Researcher: The target is the DNA primase DnaG from Nanoarchaeum equitans, and the binder is a nanobody.

Target sequence: MAKFAPVQYKYIIKAEFEIDGIVDREDIIGAIFGQTEGLLGMELDLRELQKQGKLGRIEVEYKRVGNKTIGTITIPTSLKAVETSLIAAAIETVDRVGPAKARFRVKEIVDVRSSKREYIRNRAKELFVQLLSKTAPDIEELRRELEEAYYSKQLIEYGEEKLPAGPLVEKSDEIILVEGRADVVNLVKHGILNVLGMNGINIPKSVVELSKRKKVTLFIDGDRGGELVLRNLLAAGADIDYVAVAPPGREVEELTNKEILKALKSKIPLEQYIKNLRISINNDENKEKYKELLSKVFDTKKAIVFDEQFNIIDEKPLEEIDKLPSAYGIAIDKILDNETYAKIKGKYQLILALDSNVNAQERVITLKDIQ

Starting nanobody: EVQLVESGGGVVQPGGSLRLSCAASGFSFSSYYLYWYRQAAGIERELIASISRGGYTNYVDSVKGRFTISRDNSENTMYLQMNSLRAEDTGLYYCAAKSYTYGKNPQLYEYWGQGTLVTVSS

Here is the predicted structure of the unmutated complex.
């Protein structure tokens, strides 16, 4: 960390603050960077300006008085007066430090070479008001990018697979397991720090091992993809204790804090979730279509393939089942066994059969399931 | 389920000691500021002790020197050691955990326990 002589800078921003709580120094600096991100565009991003040497080290002096933190910040800058004034004005918008309410007020902007305080004060007010009256799409995109970068730095890597994880995954007795990195970032963003992500293609060995040592809540998307994730975990031998589900049609990575907390509060034991899936089949709006298709194949020794509207696409004897095209679903006049499954694996999303002797990766509905 | 659960409250004589615990489930304390609040009958809930993420502690004057707040992030637990208890310390003691995120959807995370009763009487 460089020690700077003031002569290298053109201006020094001096601001006072009052914080309604006792806070760590790091959170004062973090609030300045975090709450000004996206306000002034990429050219005036405070972290980038600091990397370029155009913004000096933020110096903080403070004292704790009762349940308040009161102090000053000093920010040297080599920027021109207009840019310095914009940054100074943006600092006055910082209203939180950690969990505490805060008020920042620029006391002065000192011209290191001469006295230009009156000009800077007047001009900064004009420019800051002008800036706050605008919303630009580019600013919103920049804010999202900086937000992602910030929370990604708080993640750790877990296991030999270097899985994305919140910082508390190893220390907590309870783990929230999610599908991928974006889910981990979103949960960490919302204060859930005992979270572990997976590789969406294969179930990591480290996840299976961890699940046997810790209490695990699987937090899945509110669609069919979430069910597949659970199925793959169970096939790999993971010991899942609870399931939490995002609202219908929503992904964990896009949930708000309220939705995350509601889903986690409404988690249910794995056994109950599996039971509810079977009940949901009975309430499925397509139940009558499943019955119709199974009835059509019953005692015919044939298989029928159908589209998402349940229109029959093709029909062949069971002996020619491997010659049927890929489609949304297939109905067969037999018990699904390993031999038959090997011939149709991966060609369909839905399998209707008389009964099943296999753990298929696709959804299987039998006569027993639709009674 | 996200919960804070207080324990260790009870009846104690003036001059006695109690140790309150607050355990978190469903989330981890390490990125949170932690607090003990007290509510006596007919009075609004008041903050009595706080401990920052970095371990910096603060107390209201009425408990300073008598109460000690501490945290054990590895056990996901916060403590309040209460010594030299007085009748005016009687009340319902709540733990709270607070954290704030910045960005497009800034959010204050604020969790509270249900409280544990401390009665100081002879």
């Amino acid at each position: 960390m460089a020690k700077f002589a003031p002569v290298q800078y053109k201006y020094i921003i001096k601001a006072e603050f009052e914080i309604d709580g006792i806070v760590d120094r790091e959170d004062i600096i973090g609030a300045i960077f975090g709450q000004t991100e996206g306000l002034l565009g990429m050219e005036l991003d405070l972290r980038e300006l600091q990397k370029q040497g155009k913004l000096g080290r933020i110096e903080v002096e403070y004292k704790r008085v009762g349940n308040k933190t009161i102090g000053t910040i000093t920010i040297p800058t080599s920027l021109k007066a207009v840019e310095t004034s914009l940054i100074a004005a943006a600092i006055e918008t910082v209203d939180r430090v950690g969990p505490a309410k805060a008020r920042f007020r620029v006391k002065e902007i000192v011209d290191v070479r001469s006295s230009k305080r009156e000009y800077i004060r007047n001009r900064a007010k004009e420019l800051f008001v002008q800036l706050l009256s605008k919303t630009a799409p580019d600013i919103e995109e920049l804010r999202r990018e900086l937000e992602e970068a910030y929370y990604s730095k708080q993640l750790i890597e877990y296991g030999e697979e270097k899985l994305p994880a919140g910082p508390l995954v190893e220390k907590s007795d309870e783990i929230i397991l999610v599908e991928g990195r974006a889910d981990v970032v979103n949960l960490v963003k919302h204060g859930i720090l005992n979270v572990l992500g997976m590789n969406g293609i294969n179930i990591p060995k480290s996840v299976v091992e961890l699940s046997k040592r810790k209490k695990v809540t699987l937090f899945i998307d509110g669609d069919r993809g979430g069910e597949l994730v659970l199925r793959n975990l169970l096939a790999a031998g993971a010991d899942i204790d609870y399931v939490a589900v995002a609202p219908p049609g929503r992904e964990v990575e896009e949930l708000t804090n309220k939705e995350i907390l509601k889903a986690l509060k409404s988690k249910i034991p794995l056994e109950q979730y599996i039971k509810n899936l079977r009940i949901s089949i009975n309430n499925d709006e397509n139940k009558e279509k499943y019955k119709e298709l199974l009835s059509k194949v019953f005692d015919t020794k044939k298989a029928i393939v159908f589209d998402e509207q349940f229109n029959i696409i093709d029909e062949k004897p069971l002996e020619e089942i491997d010659k049927l095209p890929s489609a949304y679903g297939i109905a067969i006049d037999k018990i699904l066994d390993n031999e038959t499954y090997a011939k149709i694996k991966g060609k369909y999303q839905l399998i209707l059969a008389l009964d099943s002797n296999v753990n298929a990766q696709e959804r299987v509905i039998t006569l027993k399931d639709i009674q | 389920e996200v919960q804070l659960v207080e324990s260790g409250g009870g009846v104690v004589q003036p001059g006695g000691s109690l140790r309150l615990s607050c355990a978190a489930s469903g989330f981890s304390f390490s990125s949170y500021y932690l607090y003990w609040y007290r509510q006596a009958a007919g009075i609004e809930r008041e903050l009595i002790a706080s401990i920052s993420r970095g371990g910096y502690t603060n107390y209201v004057d009425s408990v300073k020197g008598r109460f000690t707040i501490s945290r054990d992030n590895s056990e996901n637990t916060m403590y309040l050691q209460m010594n030299s208890l007085r009748a005016e310390d009687t009340g319902l003691y709540y733990c709270a955990a607070k954290s704030y995120t910045y960005g497009k959807n800034p959010q204050l995370y604020e969790y509270w326990g249900q409280g544990t009763l401390v009665t100081v009487s002879s």

Where is the site?

Modeller: It spans the target's Ile22 to Gln35, along with Arg64, Gly66, Asn67 and the loop from Arg96 to Pro99. Both chains are numbered sequentially, without an antibody scheme. Every structure and every verdict on binding here comes from prediction, not measurement.

Researcher: The first trial is Y56E+G103D. What happens?

Modeller: The predicted effect is neutral, so the starting nanobody remains the working design. In CDR2, Tyr56 lies against the target's Ile22 and Arg64, and glutamate exchanges that packing for a salt bridge to Arg64. In CDR3, Gly103 grazes the target's Gly34, while aspartate finds no lasting partner. The gains and losses may cancel.

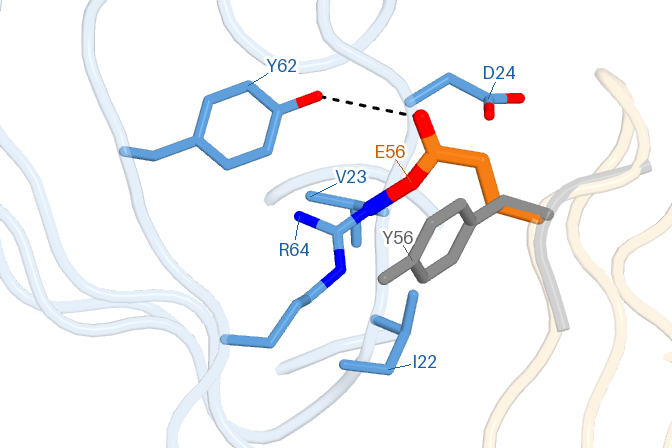
Y56E, with the old side chain in gray, the new one in orange, and target residues including Ile22, Asp24 and Arg64 in blue. The close-ups each come from a single predicted structure, whose polar contacts are dashed; the description keeps to bonds found in a majority of the models.

Researcher: What about Y56E+L108W?

Modeller: That is computed to be unfavorable. Glu56 makes the same exchange. In CDR3, Leu108 rests on the target's Pro99, and tryptophan reaches Arg96 too. The nanobody shifts, and its Tyr102 gains contact with target Gly30. The bulky ring may disturb the fit, though the added contacts don't explain the decline.

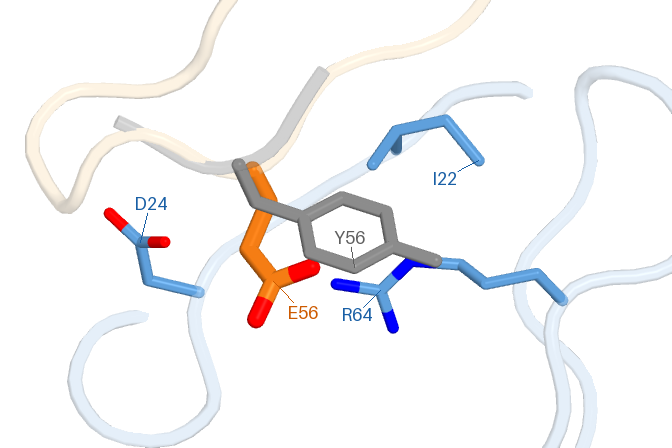
Y56E beside the target's Ile22, Asp24 and Arg64.

Researcher: And Y33V+Y102Q?

Modeller: The predicted effect is strongly negative. Tyr33 in CDR1 packs against the target's Val23, Asp27 and Pro99, and hydrogen-bonds to Asp27 and the Asp24 backbone. Tyr102 in CDR3 covers the target's helical Ala31, Gly34 and Gln35, and bonds to the Gly98 backbone. With both replaced, the nanobody cannot be placed reliably. Probably at least one tyrosine is an anchor, combining a broad ring with hydrogen bonding.

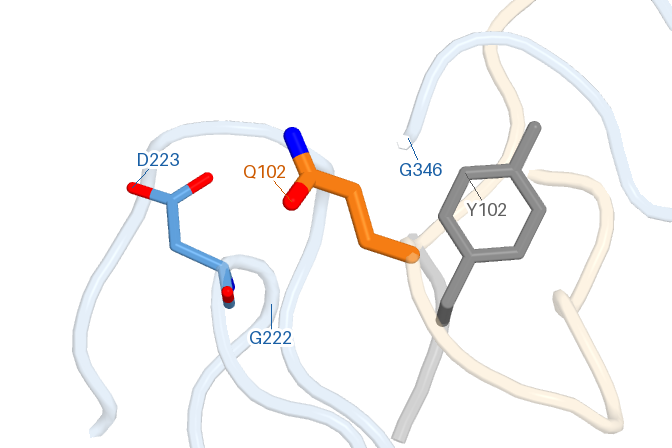
Y102Q, with the old binder laid onto the new pose, near the target's Gly222, Asp223 and Gly346.

Researcher: How does Y56E+T57E fare?

Modeller: It is computed to be slightly favorable and becomes the working design. The pose shifts, and Glu56 now bridges to the target's Arg64 while still packing against Ile22, though it sits near the like-charged Asp24. Binder position 57 has no stable contact before or after, and Asn58 loses its hydrogen bond to the target's Gly66 backbone. Having both packing and a salt bridge may help, but neither substitution can take sole credit.

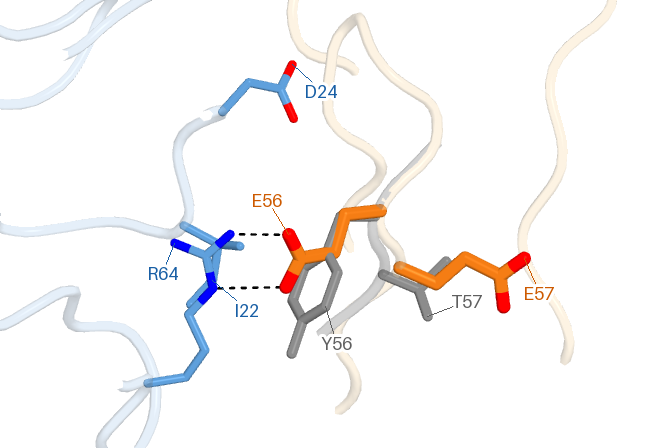
Y56E+T57E with the target's Ile22, Asp24 and Arg64.

Researcher: From there, what does S50Q+E57T do?

Modeller: The prediction is essentially unchanged. Ser50 in CDR2 has no steady partner, whereas the longer glutamine reaches the target's Ile22 and hydrogen-bonds to Asn67. Binder position 57 stays out of contact. The new interactions bring no evident benefit, and the pair is not kept.

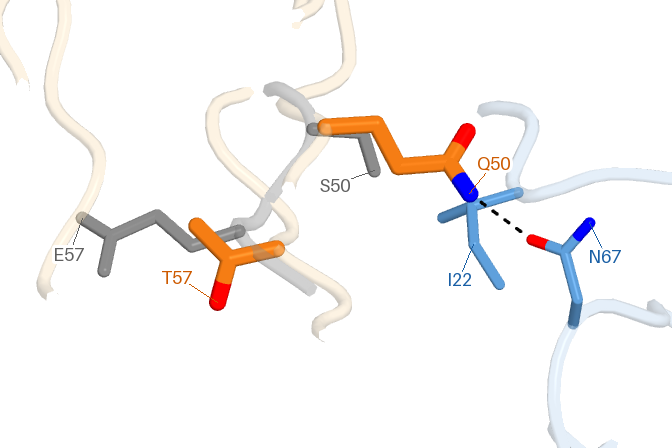
S50Q+E57T with the target's Ile22 and Asn67.

Researcher: And Y32N+E57T?

Modeller: That is computed to be neutral too. Neither position 32 in CDR1 nor position 57 engages the target with either side chain. The binder's Asn58 picks up a hydrogen bond to target Asn67, but the working design stands.

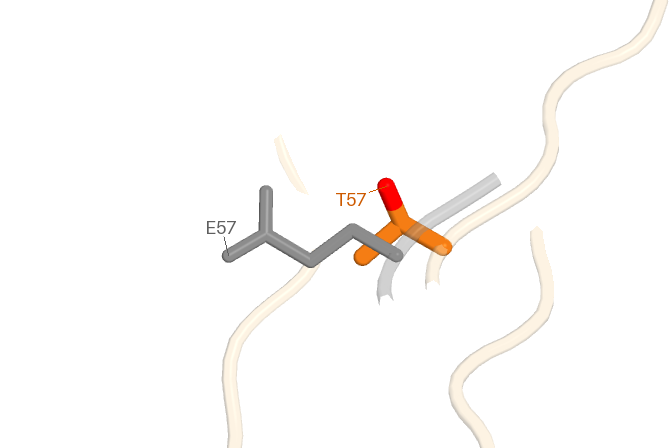
E57T, with no target residue near enough to draw.

Researcher: What comes of G54S+N58Y?

Modeller: The predicted effect is positive, and both CDR2 substitutions are carried forward. Gly54 bonds to the target's Asp24 through its backbone. Serine keeps that bond and adds one from its hydroxyl, a good partner for a carboxylate. Asn58 packs only against the target's Ile22, while tyrosine spreads across Gly66 and Asn67 as well. Either change, or both, could account for the gain.

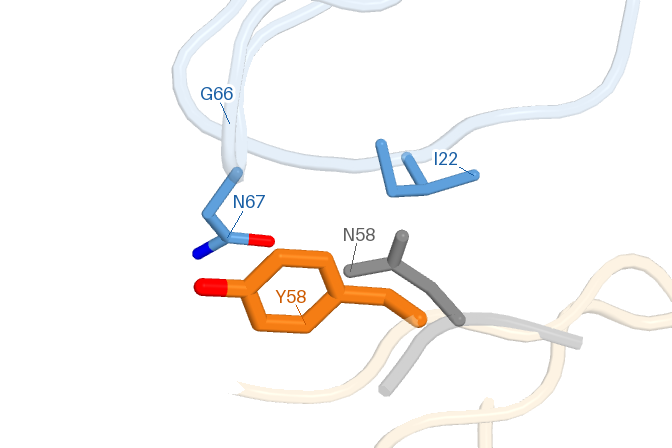
N58Y with the target's Ile22, Gly66 and Asn67.

Researcher: What about G55D+T101R?

Modeller: The computed result hardly moves, so the pair is left behind. Position 55 in CDR2 and position 101 in CDR3 make no lasting target contact before or after, so the new charges have no partner there. Elsewhere, the binder's Tyr102 adds packing against target Gly30.

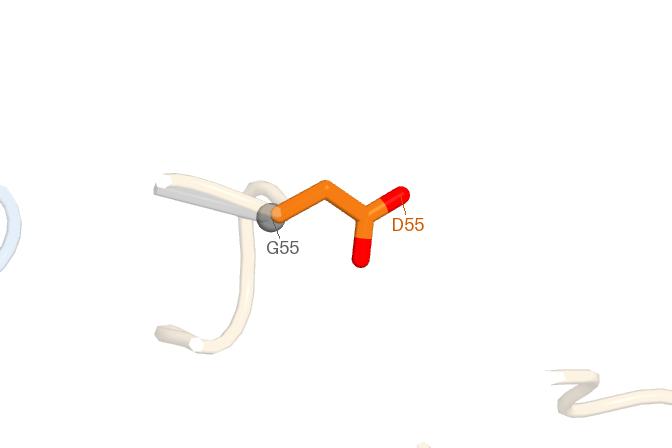
G55D, with no target residue within drawing distance.

Researcher: And E57T+Y58N?

Modeller: This pair is computed to be unfavorable. Asn58 retains the target's Ile22 and hydrogen-bonds to Asn67, but gives up the ring's packing over Gly66 and Asn67. The pose moves, and the binder's Glu56 comes off Ile22. Position 57 still has no steady contact, and E57T is tolerated in earlier pairs, so losing the tyrosine is the likelier cause.

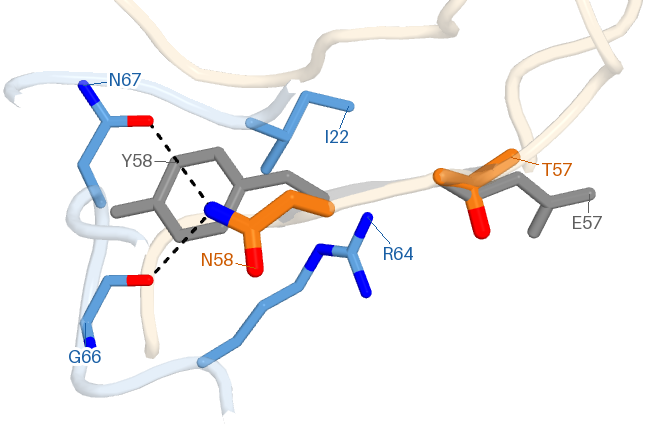
E57T+Y58N, with the old binder laid onto the new pose, beside the target's Ile22, Arg64, Gly66 and Asn67.

Researcher: How does S52T+E57T+A97R turn out?

Modeller: It is computed to be strongly unfavorable. In the working design, Ser52 in CDR2 hydrogen-bonds to the target's Asp24, while Glu57 and Ala97, at the base of CDR3, have no stable target contact. The variant yields no trustworthy pose, so there are no new contacts to interpret.

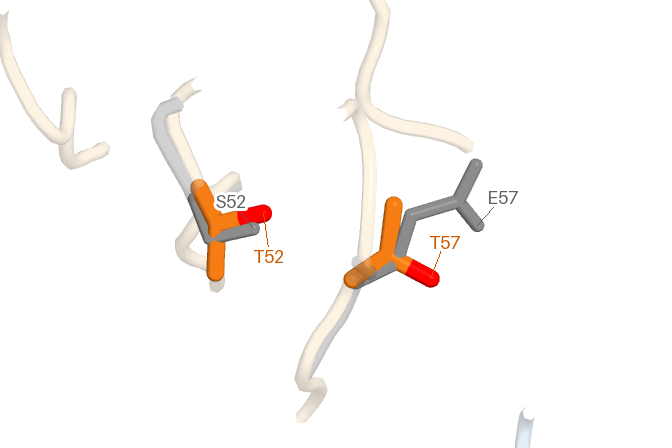
S52T+E57T, with the old binder laid onto the new pose and no target residue close enough to draw.

Researcher: And just S52T+E57T?

Modeller: The predicted effect is neutral, and the working design stays. Thr52 keeps the hydrogen bond and, with its extra methyl group, packs against the target's Ile22, Val23 and Asp24. The binder's Thr57 brushes Ile22, while Glu56 loses its packing there. The comparison singles out A97R as what tips the previous trial. Perhaps a long, charged side chain there disrupts how CDR3 sits.

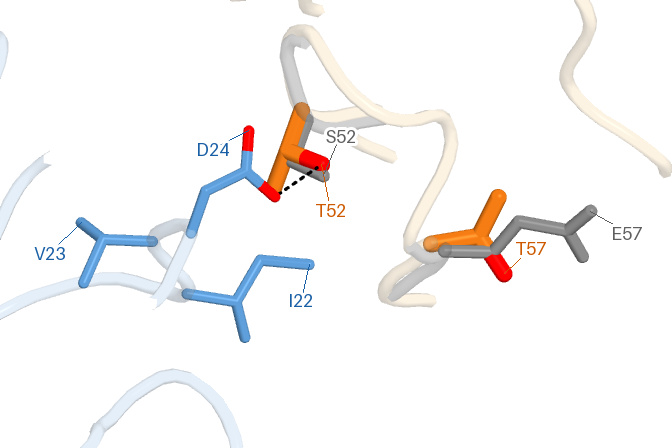
S52T+E57T with the target's Ile22, Val23 and Asp24.

Researcher: What does L34M+E56Q give?

Modeller: There is no appreciable predicted change, and neither is kept. Position 34 in CDR1 stays off the target. Gln56 only skims the target's Ile22, Asp24 and Arg64, giving up the packing and salt bridge but also the like charge beside Asp24. The binder's Glu57 gains a backbone hydrogen bond to Arg64. These effects may offset each other, and the salt bridge appears dispensable.

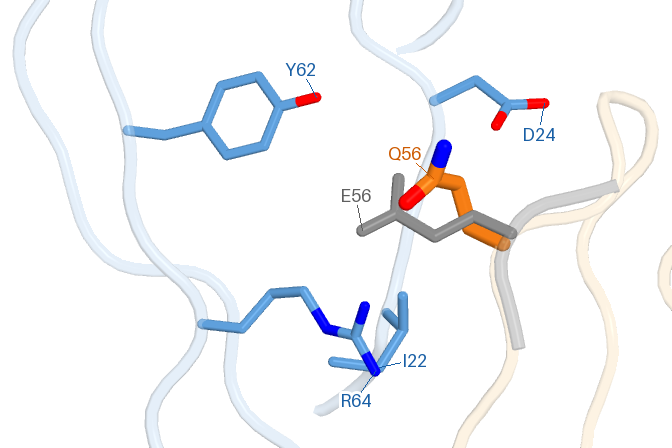
E56Q with the target's Ile22, Asp24, Tyr62 and Arg64.

Researcher: And S52T+T101R?

Modeller: The predicted effect is slightly positive, making this the working design. Thr52 again adds packing against the target's Ile22, Val23 and Asp24 while preserving serine's hydrogen bond. Binder position 101 remains without a steady partner. The packing is a plausible reason, but each substitution also appears in a neutral pair, so the credit is uncertain.

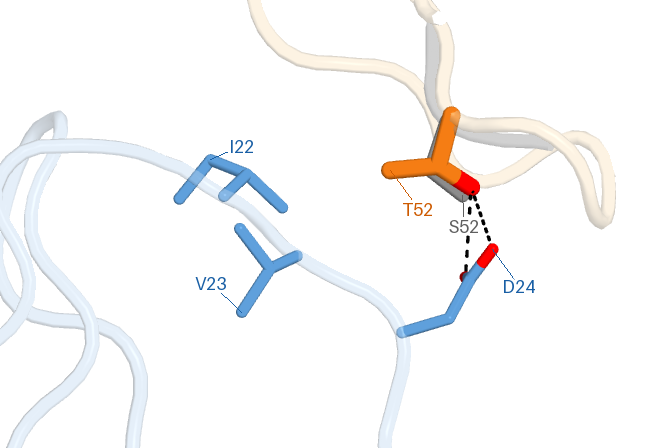
S52T with the target's Ile22, Val23 and Asp24.

Researcher: What about Y35M?

Modeller: It is computed to be neutral and is not adopted. Tyrosine and methionine at this CDR1 position both make only glancing contact with the target's Pro99, which suggests the ring contributes little.

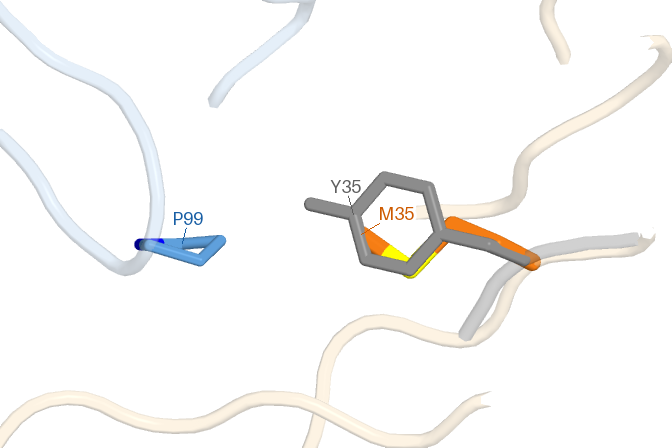
Y35M beside the target's Pro99.

Researcher: Which design is best overall?

Modeller: The one carrying S52T+G54S+Y56E+T57E+N58Y+T101R. It is computed to be far more favorable than the start, with a confidently predicted interface.

Final sequence: EVQLVESGGGVVQPGGSLRLSCAASGFSFSSYYLYWYRQAAGIERELIASITRSGEEYYVDSVKGRFTISRDNSENTMYLQMNSLRAEDTGLYYCAAKSYRYGKNPQLYEYWGQGTLVTVSS

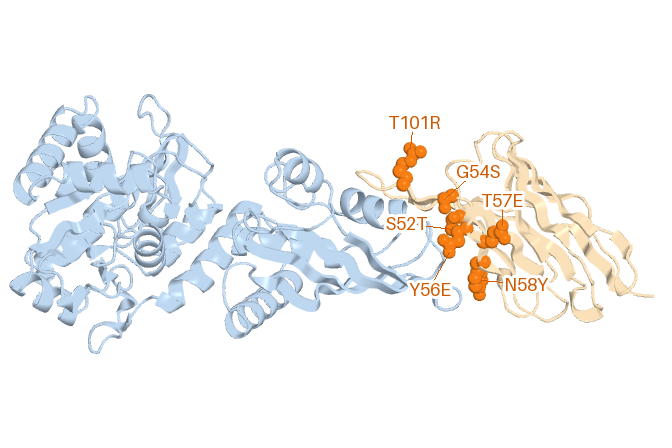
The whole final complex, with the target in pale blue, the binder in pale orange, and side chains that differ from the start as orange spheres.

Researcher: So what does this target want from a binder?

Modeller: The predictions favor small hydrogen-bond donors around the target's Asp24, supplied by the binder's Thr52 and Ser54, with Arg53 adding a backbone bond and a salt bridge to target Asp27. They favor an aromatic ring at binder position 58, covering the target's Ile22, Gly66 and Asn67. Position 56, facing target Arg64, accepts glutamate or glutamine.

They also favor keeping the binder's Tyr33 and Tyr102 for both packing and hydrogen bonds. Its Lys98, Tyr100 and Leu108 cover the target's Arg96 to Pro99 loop, although the first two are never varied. The predictions argue against removing both of those hydrogen-bonding tyrosines, against arginine at binder position 97 and, less certainly, against tryptophan at 108 or a return to asparagine at 58.